Residue replacements in a helical minibinder directed at a DUF4145 domain-containing protein from Pseudomonadota

The target was a DUF4145 domain-containing protein from Pseudomonadota, and the sequence used may be one domain of it. The binder was a 67-residue helical minibinder. All structures and effects described here were computed, with each effect judged from how a structure prediction model rated the interface; nothing was measured.

Target sequence: MKRAPRTIDFKTASHDELDNYGMQMLVWDTPELSVILKGHLLIEQTIEALIAQKMKHPDRFFGSQRVTFEMKTDLASALGVLPDVYLGAAKALNSIRNSYAHREDHQLSIEELNSFKIRWTASQKKAYVMACTKGIDEAARIAIIFLNWSFLKLLPQASDAA

Starting binder sequence: SRERRLMRMLIVMLIKSGNIELAKIYFEASDDDFDEDDEEDEELMEELENSLEEKQKEIEKEFEKSQ

Here is the predicted structure of the unmutated complex.
Amino acid sequence: MKRAPRTIDFKTASHDELDNYGMQMLVWDTPELSVILKGHLLIEQTIEALIAQKMKHPDRFFGSQRVTFEMKTDLASALGVLPDVYLGAAKALNSIRNSYAHREDHQLSIEELNSFKIRWTASQKKAYVMACTKGIDEAARIAIIFLNWSFLKLLPQASDAA
Amino acid sequence: SRERRLMRMLIVMLIKSGNIELAKIYFEASDDDFDEDDEEDEELMEELENSLEEKQKEIEKEFEKSQ
């Protein structure tokens, strides 16, 4: 498996490229950034790509003004491209990220992670339970990994499977 | 499935970064999804077993140095 590219366009990249990119960021990239911040960046780009599907010239909107994560989630929901379960998870993620920005000693809790559970498989549920035995940091990482997988499913398949 | 393939990818990436204990945990969590007749699953099992043996030797070596 080749190393994911350092920059990637969520509007045009294949699902395989996006899966590799997110996994590399969450698993291999240096730990100085919290998985909450990494997840926030990944989910924001997916939501922006969902919005862009409904725009003729998305660069004229996103390039011309400062668009917050909250504005992106609200717009994606209003356009019907972000289902309610995903909207709830995105809002929870944004709230947790804001807590990190406002409190130097914010300590993540298991209750805060419950909002990220979007239709987990039996294997995913088991993996999460086992990750919790390793501590909150690993529980958060695996929950964010699964959340990223879930959000990427919302994007249309890149071209044909050939 | 996509989720099965992604779990394989996660396990491989954890092995390559030296996170063998985590790789083992996620391998055990997905055990019901593994197909012994699938060449990719067999290669993953073999890679995991080799990496666990190497890690065990490192742990034993460090324990002896701390005695």

In the starting model, the binder's first two helices lay against a mostly helical surface of the target. On helix 1, binder Leu6, Met7, Met9, Leu10, Met13 and Leu14 formed a largely nonpolar stripe facing target Met23, Val27, Trp28, Phe146 and Trp149. Around it, binder Arg2 and Arg5 paired with target Asp16 and Asp19, and binder Glu3 with target Lys153. On helix 2, binder Ile25, Tyr26 and Ala29 covered target Ala127, Met130, Lys134 and Glu138, and binder Asp33 hydrogen-bonded to target Ser123.

The first round tested R2W/L6V on helix 1. Per the model, this pair probably impaired recognition of the target severely, and the starting design was retained. Arg2 had formed a salt bridge with target Asp19, and its side chain had hydrogen-bonded to the backbone of target Trp149. Leu6 had packed against Asp19, Met23 and Trp149. The variant had no reliably predicted placement, so its new contacts could not be read. Loss of the positive charge facing Asp19 may have contributed, but the two replacements were not separated.

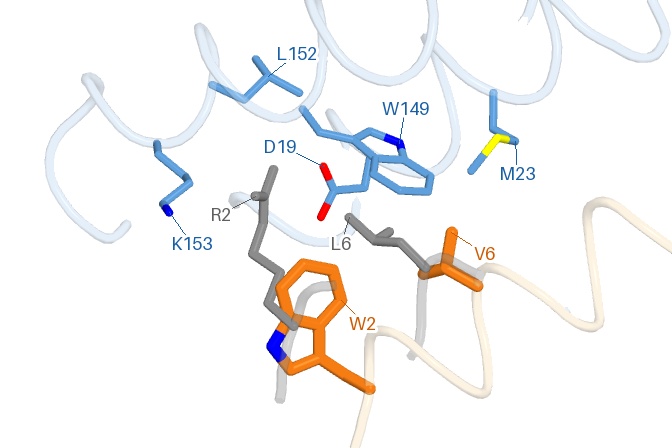
R2W and L6V, laid onto the earlier design's pose, near target Asp19, Met23, Trp149, Leu152 and Lys153; old side chains are gray, new ones orange and target residues blue. Each close-up shows one of several predicted models, with close polar atoms joined by dashes; the text counts only contacts that most of the models share.

The next round examined M7W/K16E, also on helix 1. Binding to the target was predicted to be enhanced by it, and both replacements were carried forward. Met7 had touched target Phe146 and Trp149; Trp7 kept both and added Ser123, Gln124 and Ala127. Residue 16 stayed against target Trp28 with its charge reversed. The gain probably reflected the larger aromatic surface at position 7, although the share owed to Glu16 is unknown. It came despite the loss of the salt bridge between binder Arg5 and target Asp19.

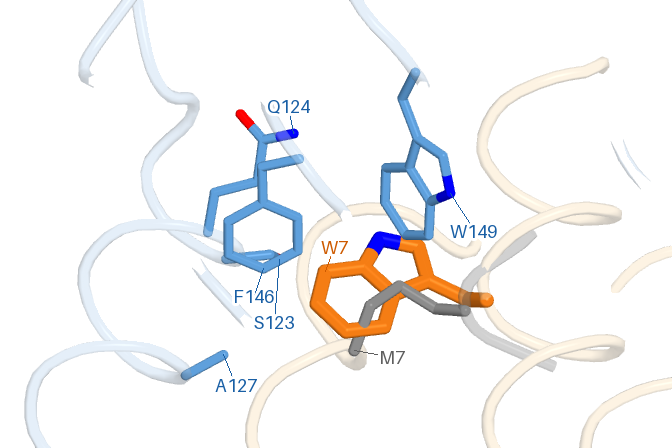
M7W beside target Ser123, Gln124, Ala127, Phe146 and Trp149.

The third round placed two aromatic residues on helix 2. The L22Y/D32W variant was predicted to be about the same as the running best in binding, and it was not adopted. Tyr22 kept the contact of Leu22 with target Glu138 and added Lys134. Trp32 made no lasting contact, where Asp32 had only grazed Ala122 and Ser123. The hydrogen bond from binder Asp33 to target Ser123 also disappeared. The added contact and the lost one may have offset each other.

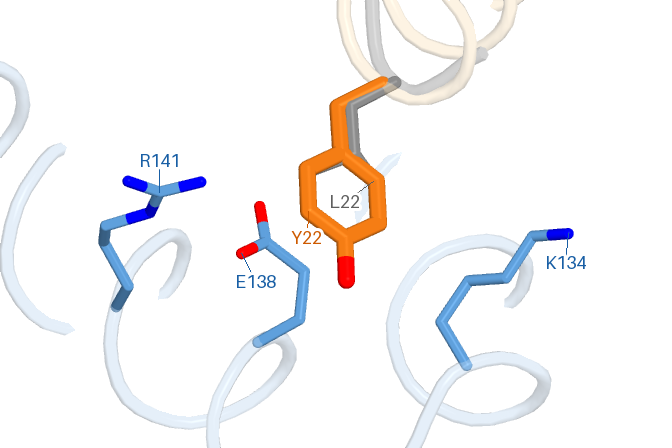
L22Y beside target Lys134, Glu138 and Arg141.

The fourth round combined M13E/E16L/D33E. The complex between the target and this variant was predicted to bind far less tightly than the running best, which stood. Met13 had been packed among target Met1, Met23, Gln24, Val27 and Trp28, while Glu16 had rested on Trp28 and Asp33 had bonded to Ser123. No dependable pose emerged for the variant. A negative charge in the largely nonpolar setting of residue 13 is a plausible cause, but the other two changes cannot be excluded.

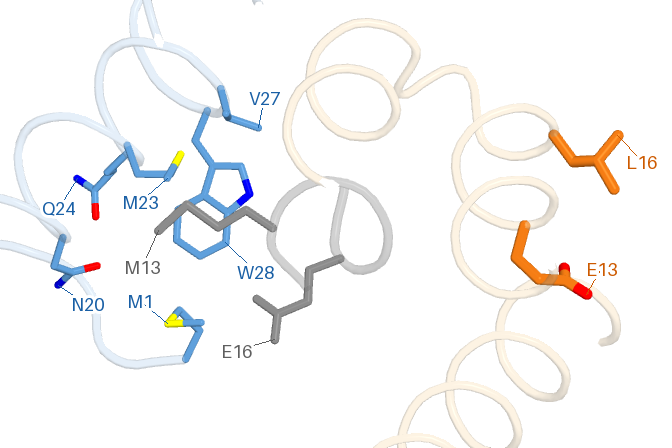
M13E and E16L, laid onto the earlier design's pose, near target Met1, Asn20, Met23, Gln24, Val27 and Trp28.

In the fifth round, E16W/E21T/A29E spanned both helices. Grafting it onto the running best was predicted to loosen the grip on the target greatly, and it was discarded. Glu16 had packed on target Trp28, and Glu21 had formed a salt bridge with Lys134. Ala29 had packed on Lys126 and Ala127, with its backbone hydrogen-bonded to Ser123. The model gave no trustworthy arrangement of the variant. Glutamate is much bulkier than alanine and may not have fitted at position 29, though this was not tested alone.

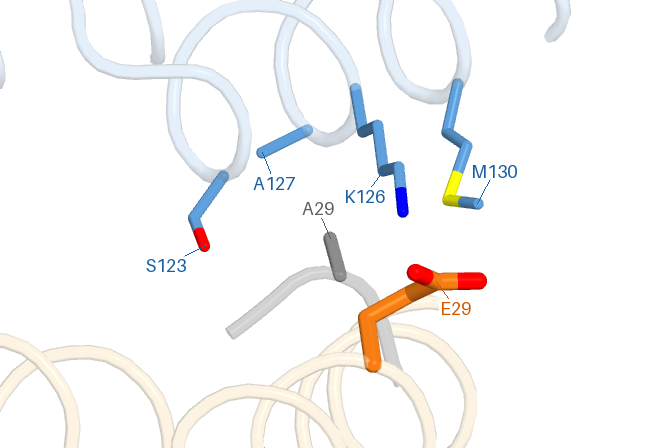
A29E beside target Ser123, Lys126, Ala127 and Met130.

The sixth round tested W7F/E16D/E21M. Per the model, this set probably left recognition of the target about as it was, and the running best was kept. Phe7 touched the same five target residues as Trp7, and Asp16 still lay on Trp28. Met21 kept its packing on Lys134 but gave up the salt bridge. Binder Glu3 gained a hydrogen bond to target Thr121, and the pairing of binder Arg5 with target Asp19 returned. The conserved aromatic and acidic character at positions 7 and 16 probably explains the small effect.

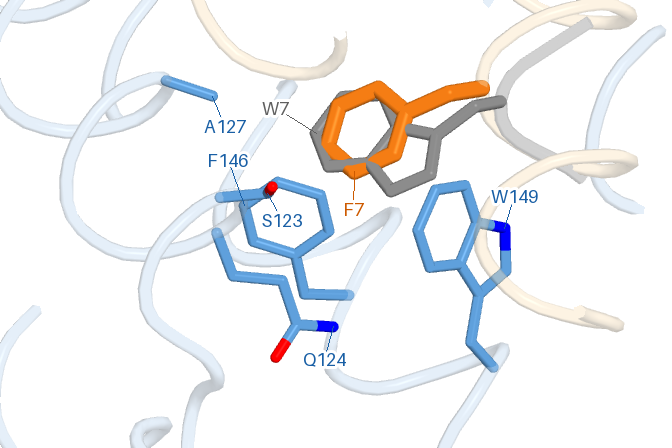
W7F beside target Ser123, Gln124, Ala127, Phe146 and Trp149.

The seventh round examined E16V/N19W/Y26H. Binding to the target was predicted to be strongly diminished by it, and the running best was unchanged. Tyr26 had been a central helix 2 contact, packing on target Ala127, Ala131, Glu138 and Ile142 and hydrogen-bonding to Glu138. Glu16 had packed on Trp28, whereas Asn19, in the loop between the helices, had made no steady contact. The variant's pose was too uncertain to interpret. Histidine's smaller, more polar ring may have filled the site of Tyr26 poorly, but three changes were made together.

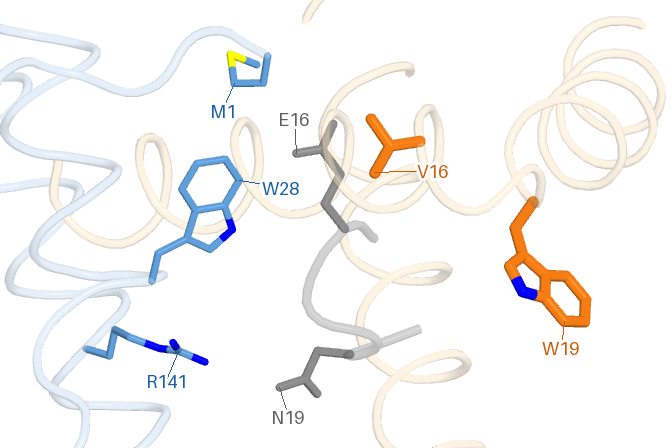
E16V and N19W, laid onto the earlier design's pose, near target Met1, Trp28 and Arg141.

The eighth round paired E3D/E21Y. This variant was predicted to be roughly equal to the running best in binding, and it was not carried forward. Asp3 retained the salt bridge with target Lys153, as expected from its unchanged charge. Tyr21 lost the salt bridge with target Lys134 but still packed against that residue, which may have limited the cost.

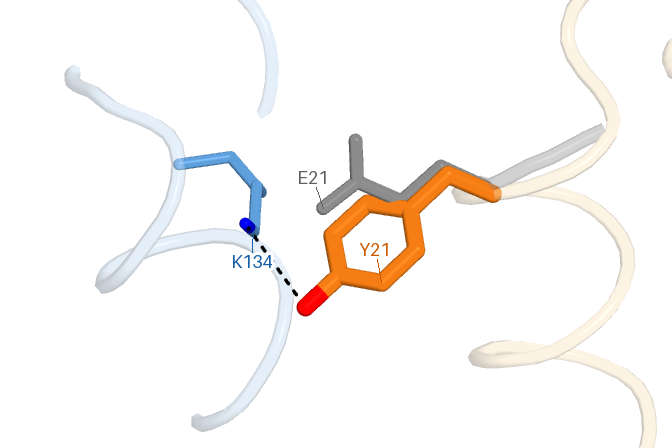
E21Y beside target Lys134.

The ninth round altered three helix 1 positions with R2K/R8F/M9L. The complex between the target and this variant was predicted to bind more tightly than the running best, and all three replacements were carried forward. Lys2 exchanged Arg2's bonds to target Asp19 and Trp149 for a hydrogen bond to His15, and no longer sat close to the like-charged Lys153. Leu9 kept Asp19, Asn20 and Met23 but left Met1, and Phe8 made no steady contact. Relief of the charge repulsion is one possible reason; the contacts do not show which replacement mattered.

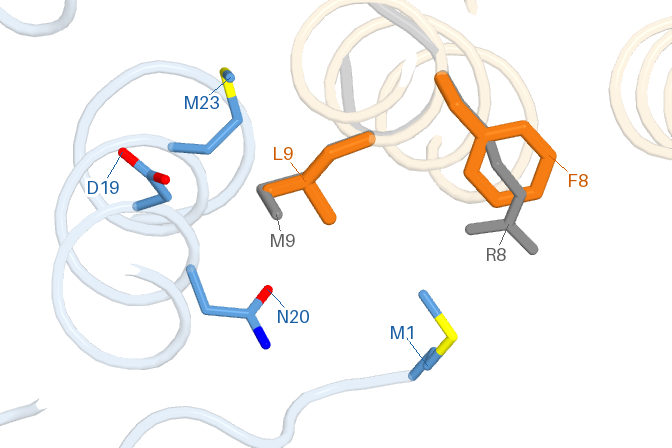
M9L and R8F near target Met1, Asp19, Asn20 and Met23.

The tenth round tested M13T/I25M. Grafting it onto the running best was predicted to leave the grip on the target nearly unchanged, and it was not adopted. Thr13 kept target Met23 and Val27 but lost Gln24, Trp28 and the backbone hydrogen bond to Trp28. Met25 held Met130 and Lys134 and added Ala131. Binder Ser17 moved onto Trp28, while contacts from binder Arg5, Glu16 and Glu21 were lost. The new contacts may have made up for the smaller side chain at position 13.

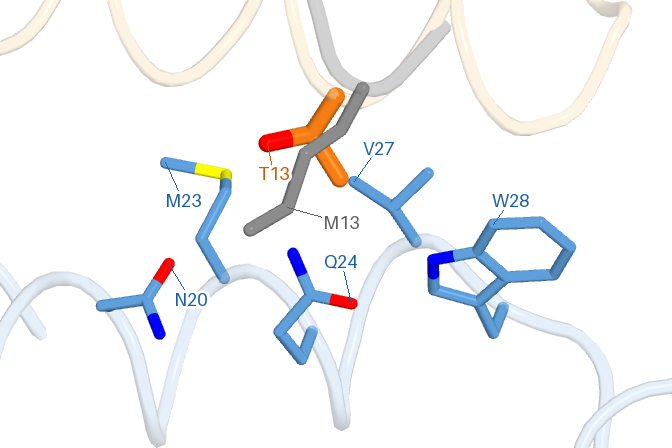
M13T beside target Asn20, Met23, Gln24, Val27 and Trp28.

The eleventh round revisited position 13 with M13T/L48Y. Per the model, this pair probably impaired recognition of the target, and the running best remained. Thr13 showed the same reduced contacts as in the preceding round, and Ser17 again reached Trp28. Residue 48, on helix 3, touched the target neither before nor after. The contacts do not settle why this pair fared worse than M13T/I25M: Met25 may have compensated there, or Tyr48 may have carried a cost within the binder.

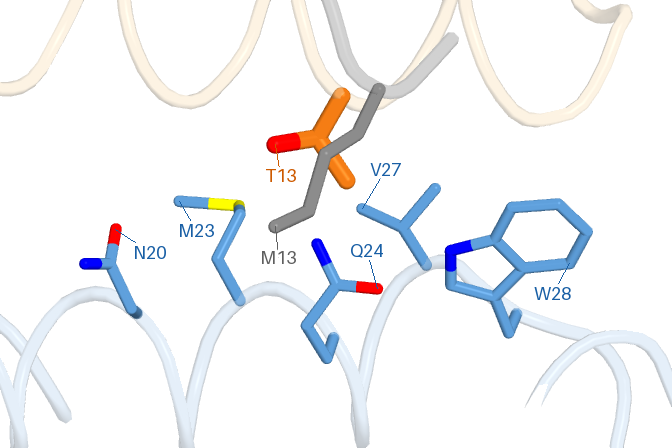
M13T, as paired with L48Y, beside target Asn20, Met23, Gln24, Val27 and Trp28.

The twelfth round examined L6F/L9W. Binding to the target was predicted to be diminished by it, and the pair was dropped. Phe6 kept target Trp149 and gained Met23, Ile145 and Phe146, but lost Asp19. Trp9 exchanged Asp19, Asn20 and Met23 for Met1 alone. The bulk of tryptophan probably suited position 9 poorly, and the wider contacts of Phe6 did not make up the difference.

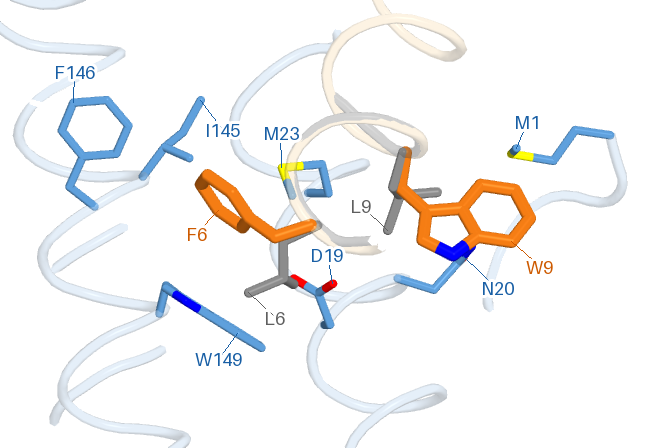
L6F and L9W near target Met1, Asp19, Asn20, Met23, Ile145, Phe146 and Trp149.

The thirteenth round tested R5L/L10Q. This variant was predicted to be a far weaker binder than the running best, which was retained. Arg5 had formed a salt bridge with target Asp16, and Leu10 had packed on Met23. No credible bound pose was obtained. The pair removed a charge facing an acidic residue and put a polar group against a nonpolar one; either could have been responsible.

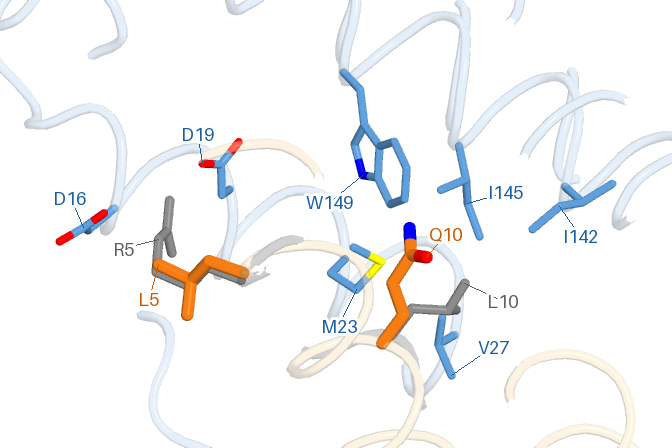
R5L and L10Q, laid onto the earlier design's pose, near target Asp16, Asp19, Met23, Val27, Ile142, Ile145 and Trp149.

The fourteenth round joined E3I/Y26H. The complex between the target and this variant was predicted to bind much less tightly than the running best, so neither replacement was kept. Glu3 had paired with target Lys153, an interaction isoleucine cannot make. Tyr26 had held the same packing and hydrogen bond to Glu138 as before, and again the histidine variant lacked a reliable pose. Y26H had now accompanied two large predicted losses with different partners, which strengthens the inference against it without isolating it.

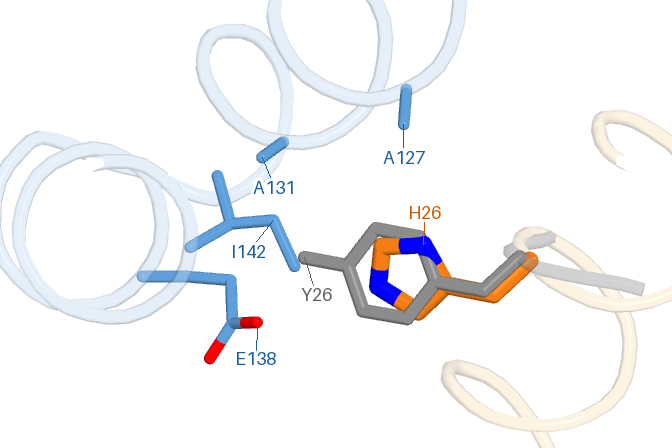
Y26H, laid onto the earlier design's pose, near target Ala127, Ala131, Glu138 and Ile142.

The fifteenth round changed one residue on each helix with L10A/I25Y. Grafting it onto the running best was predicted to loosen the grip on the target markedly, and it was rejected. Leu10 had packed on target Met23, and Ile25 on Met130 and Lys134. The binding pose could not be assigned with confidence. Alanine offers much less nonpolar surface than leucine, which may have contributed, as may the bulk of Tyr25.

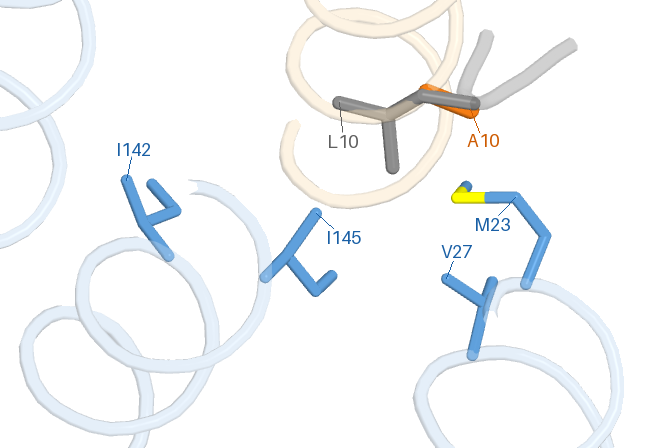
L10A beside target Met23, Val27, Ile142 and Ile145.

The sixteenth round tested I25V/Y26M. Per the model, this pair probably impaired recognition of the target, and the running best stood. Val25 kept target Met130 and Lys134 and added Ala127. Met26 retained only Ile142 from Tyr26's contacts, gained Phe146, and lost the hydrogen bond to Glu138. Backbone hydrogen bonds from binder Met13 and Ala29 also vanished, although Lys2 gained a salt bridge with Asp16. Methionine cannot replace tyrosine's polar hydroxyl, a likely part of the loss.

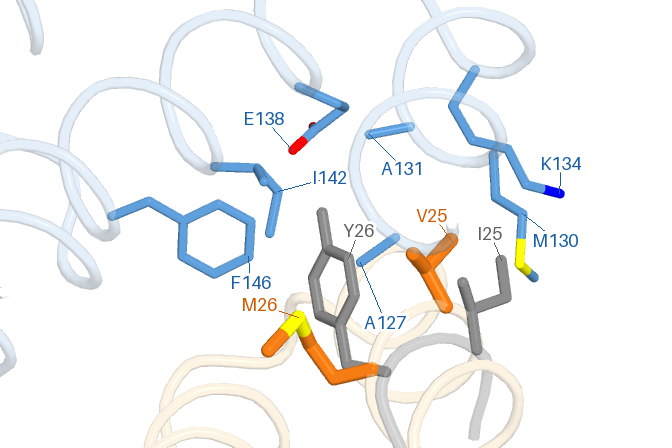
Y26M and I25V near target Ala127, Met130, Ala131, Lys134, Glu138, Ile142 and Phe146.

The overall best design was therefore the starting sequence carrying M7W/K16E and R2K/R8F/M9L, and it was predicted to bind better than the start.

Final binder sequence: SKERRLWFLLIVMLIESGNIELAKIYFEASDDDFDEDDEEDEELMEELENSLEEKQKEIEKEFEKSQ

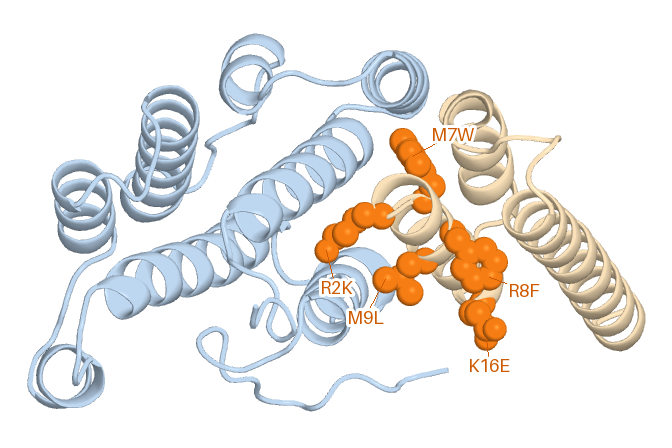
The whole final complex, with the target in pale blue, the binder in pale orange and the side chains that differ from the start as orange spheres.

Taken together, the predictions favor a binder that lays a nonpolar stripe on this target and rings it with matched charges. On helix 1, they favor a large aromatic residue at position 7, against target Phe146 and Trp149, and leucine at positions 6, 9 and 10; tryptophan at 9 and glutamine or alanine at 10 appeared only in losing pairs. Methionine at 13 looks preferable to glutamate, while threonine gave mixed results. On helix 2, tyrosine at 26 has the most consistent support, since both histidine and methionine accompanied losses. Small alanine at 29 is favored over glutamate, and isoleucine or methionine at 25 over tyrosine, with the same caution about paired changes.

Among the charges, an acidic residue at position 3 suits target Lys153, and basic residues at 2 and 5 suit the acidic patch around Asp16 and Asp19. An acidic residue at 16 is favored beside Trp28, as leucine, tryptophan and valine there all belonged to failed combinations. The salt bridge from position 21 to Lys134 seems dispensable when a methionine or tyrosine still packs there. The main things to avoid are charge or polarity within the nonpolar stripe, undersized side chains at its center, and bulk where the fit is close. Most replacements were tested in groups, so these remain preferences of the model rather than established rules.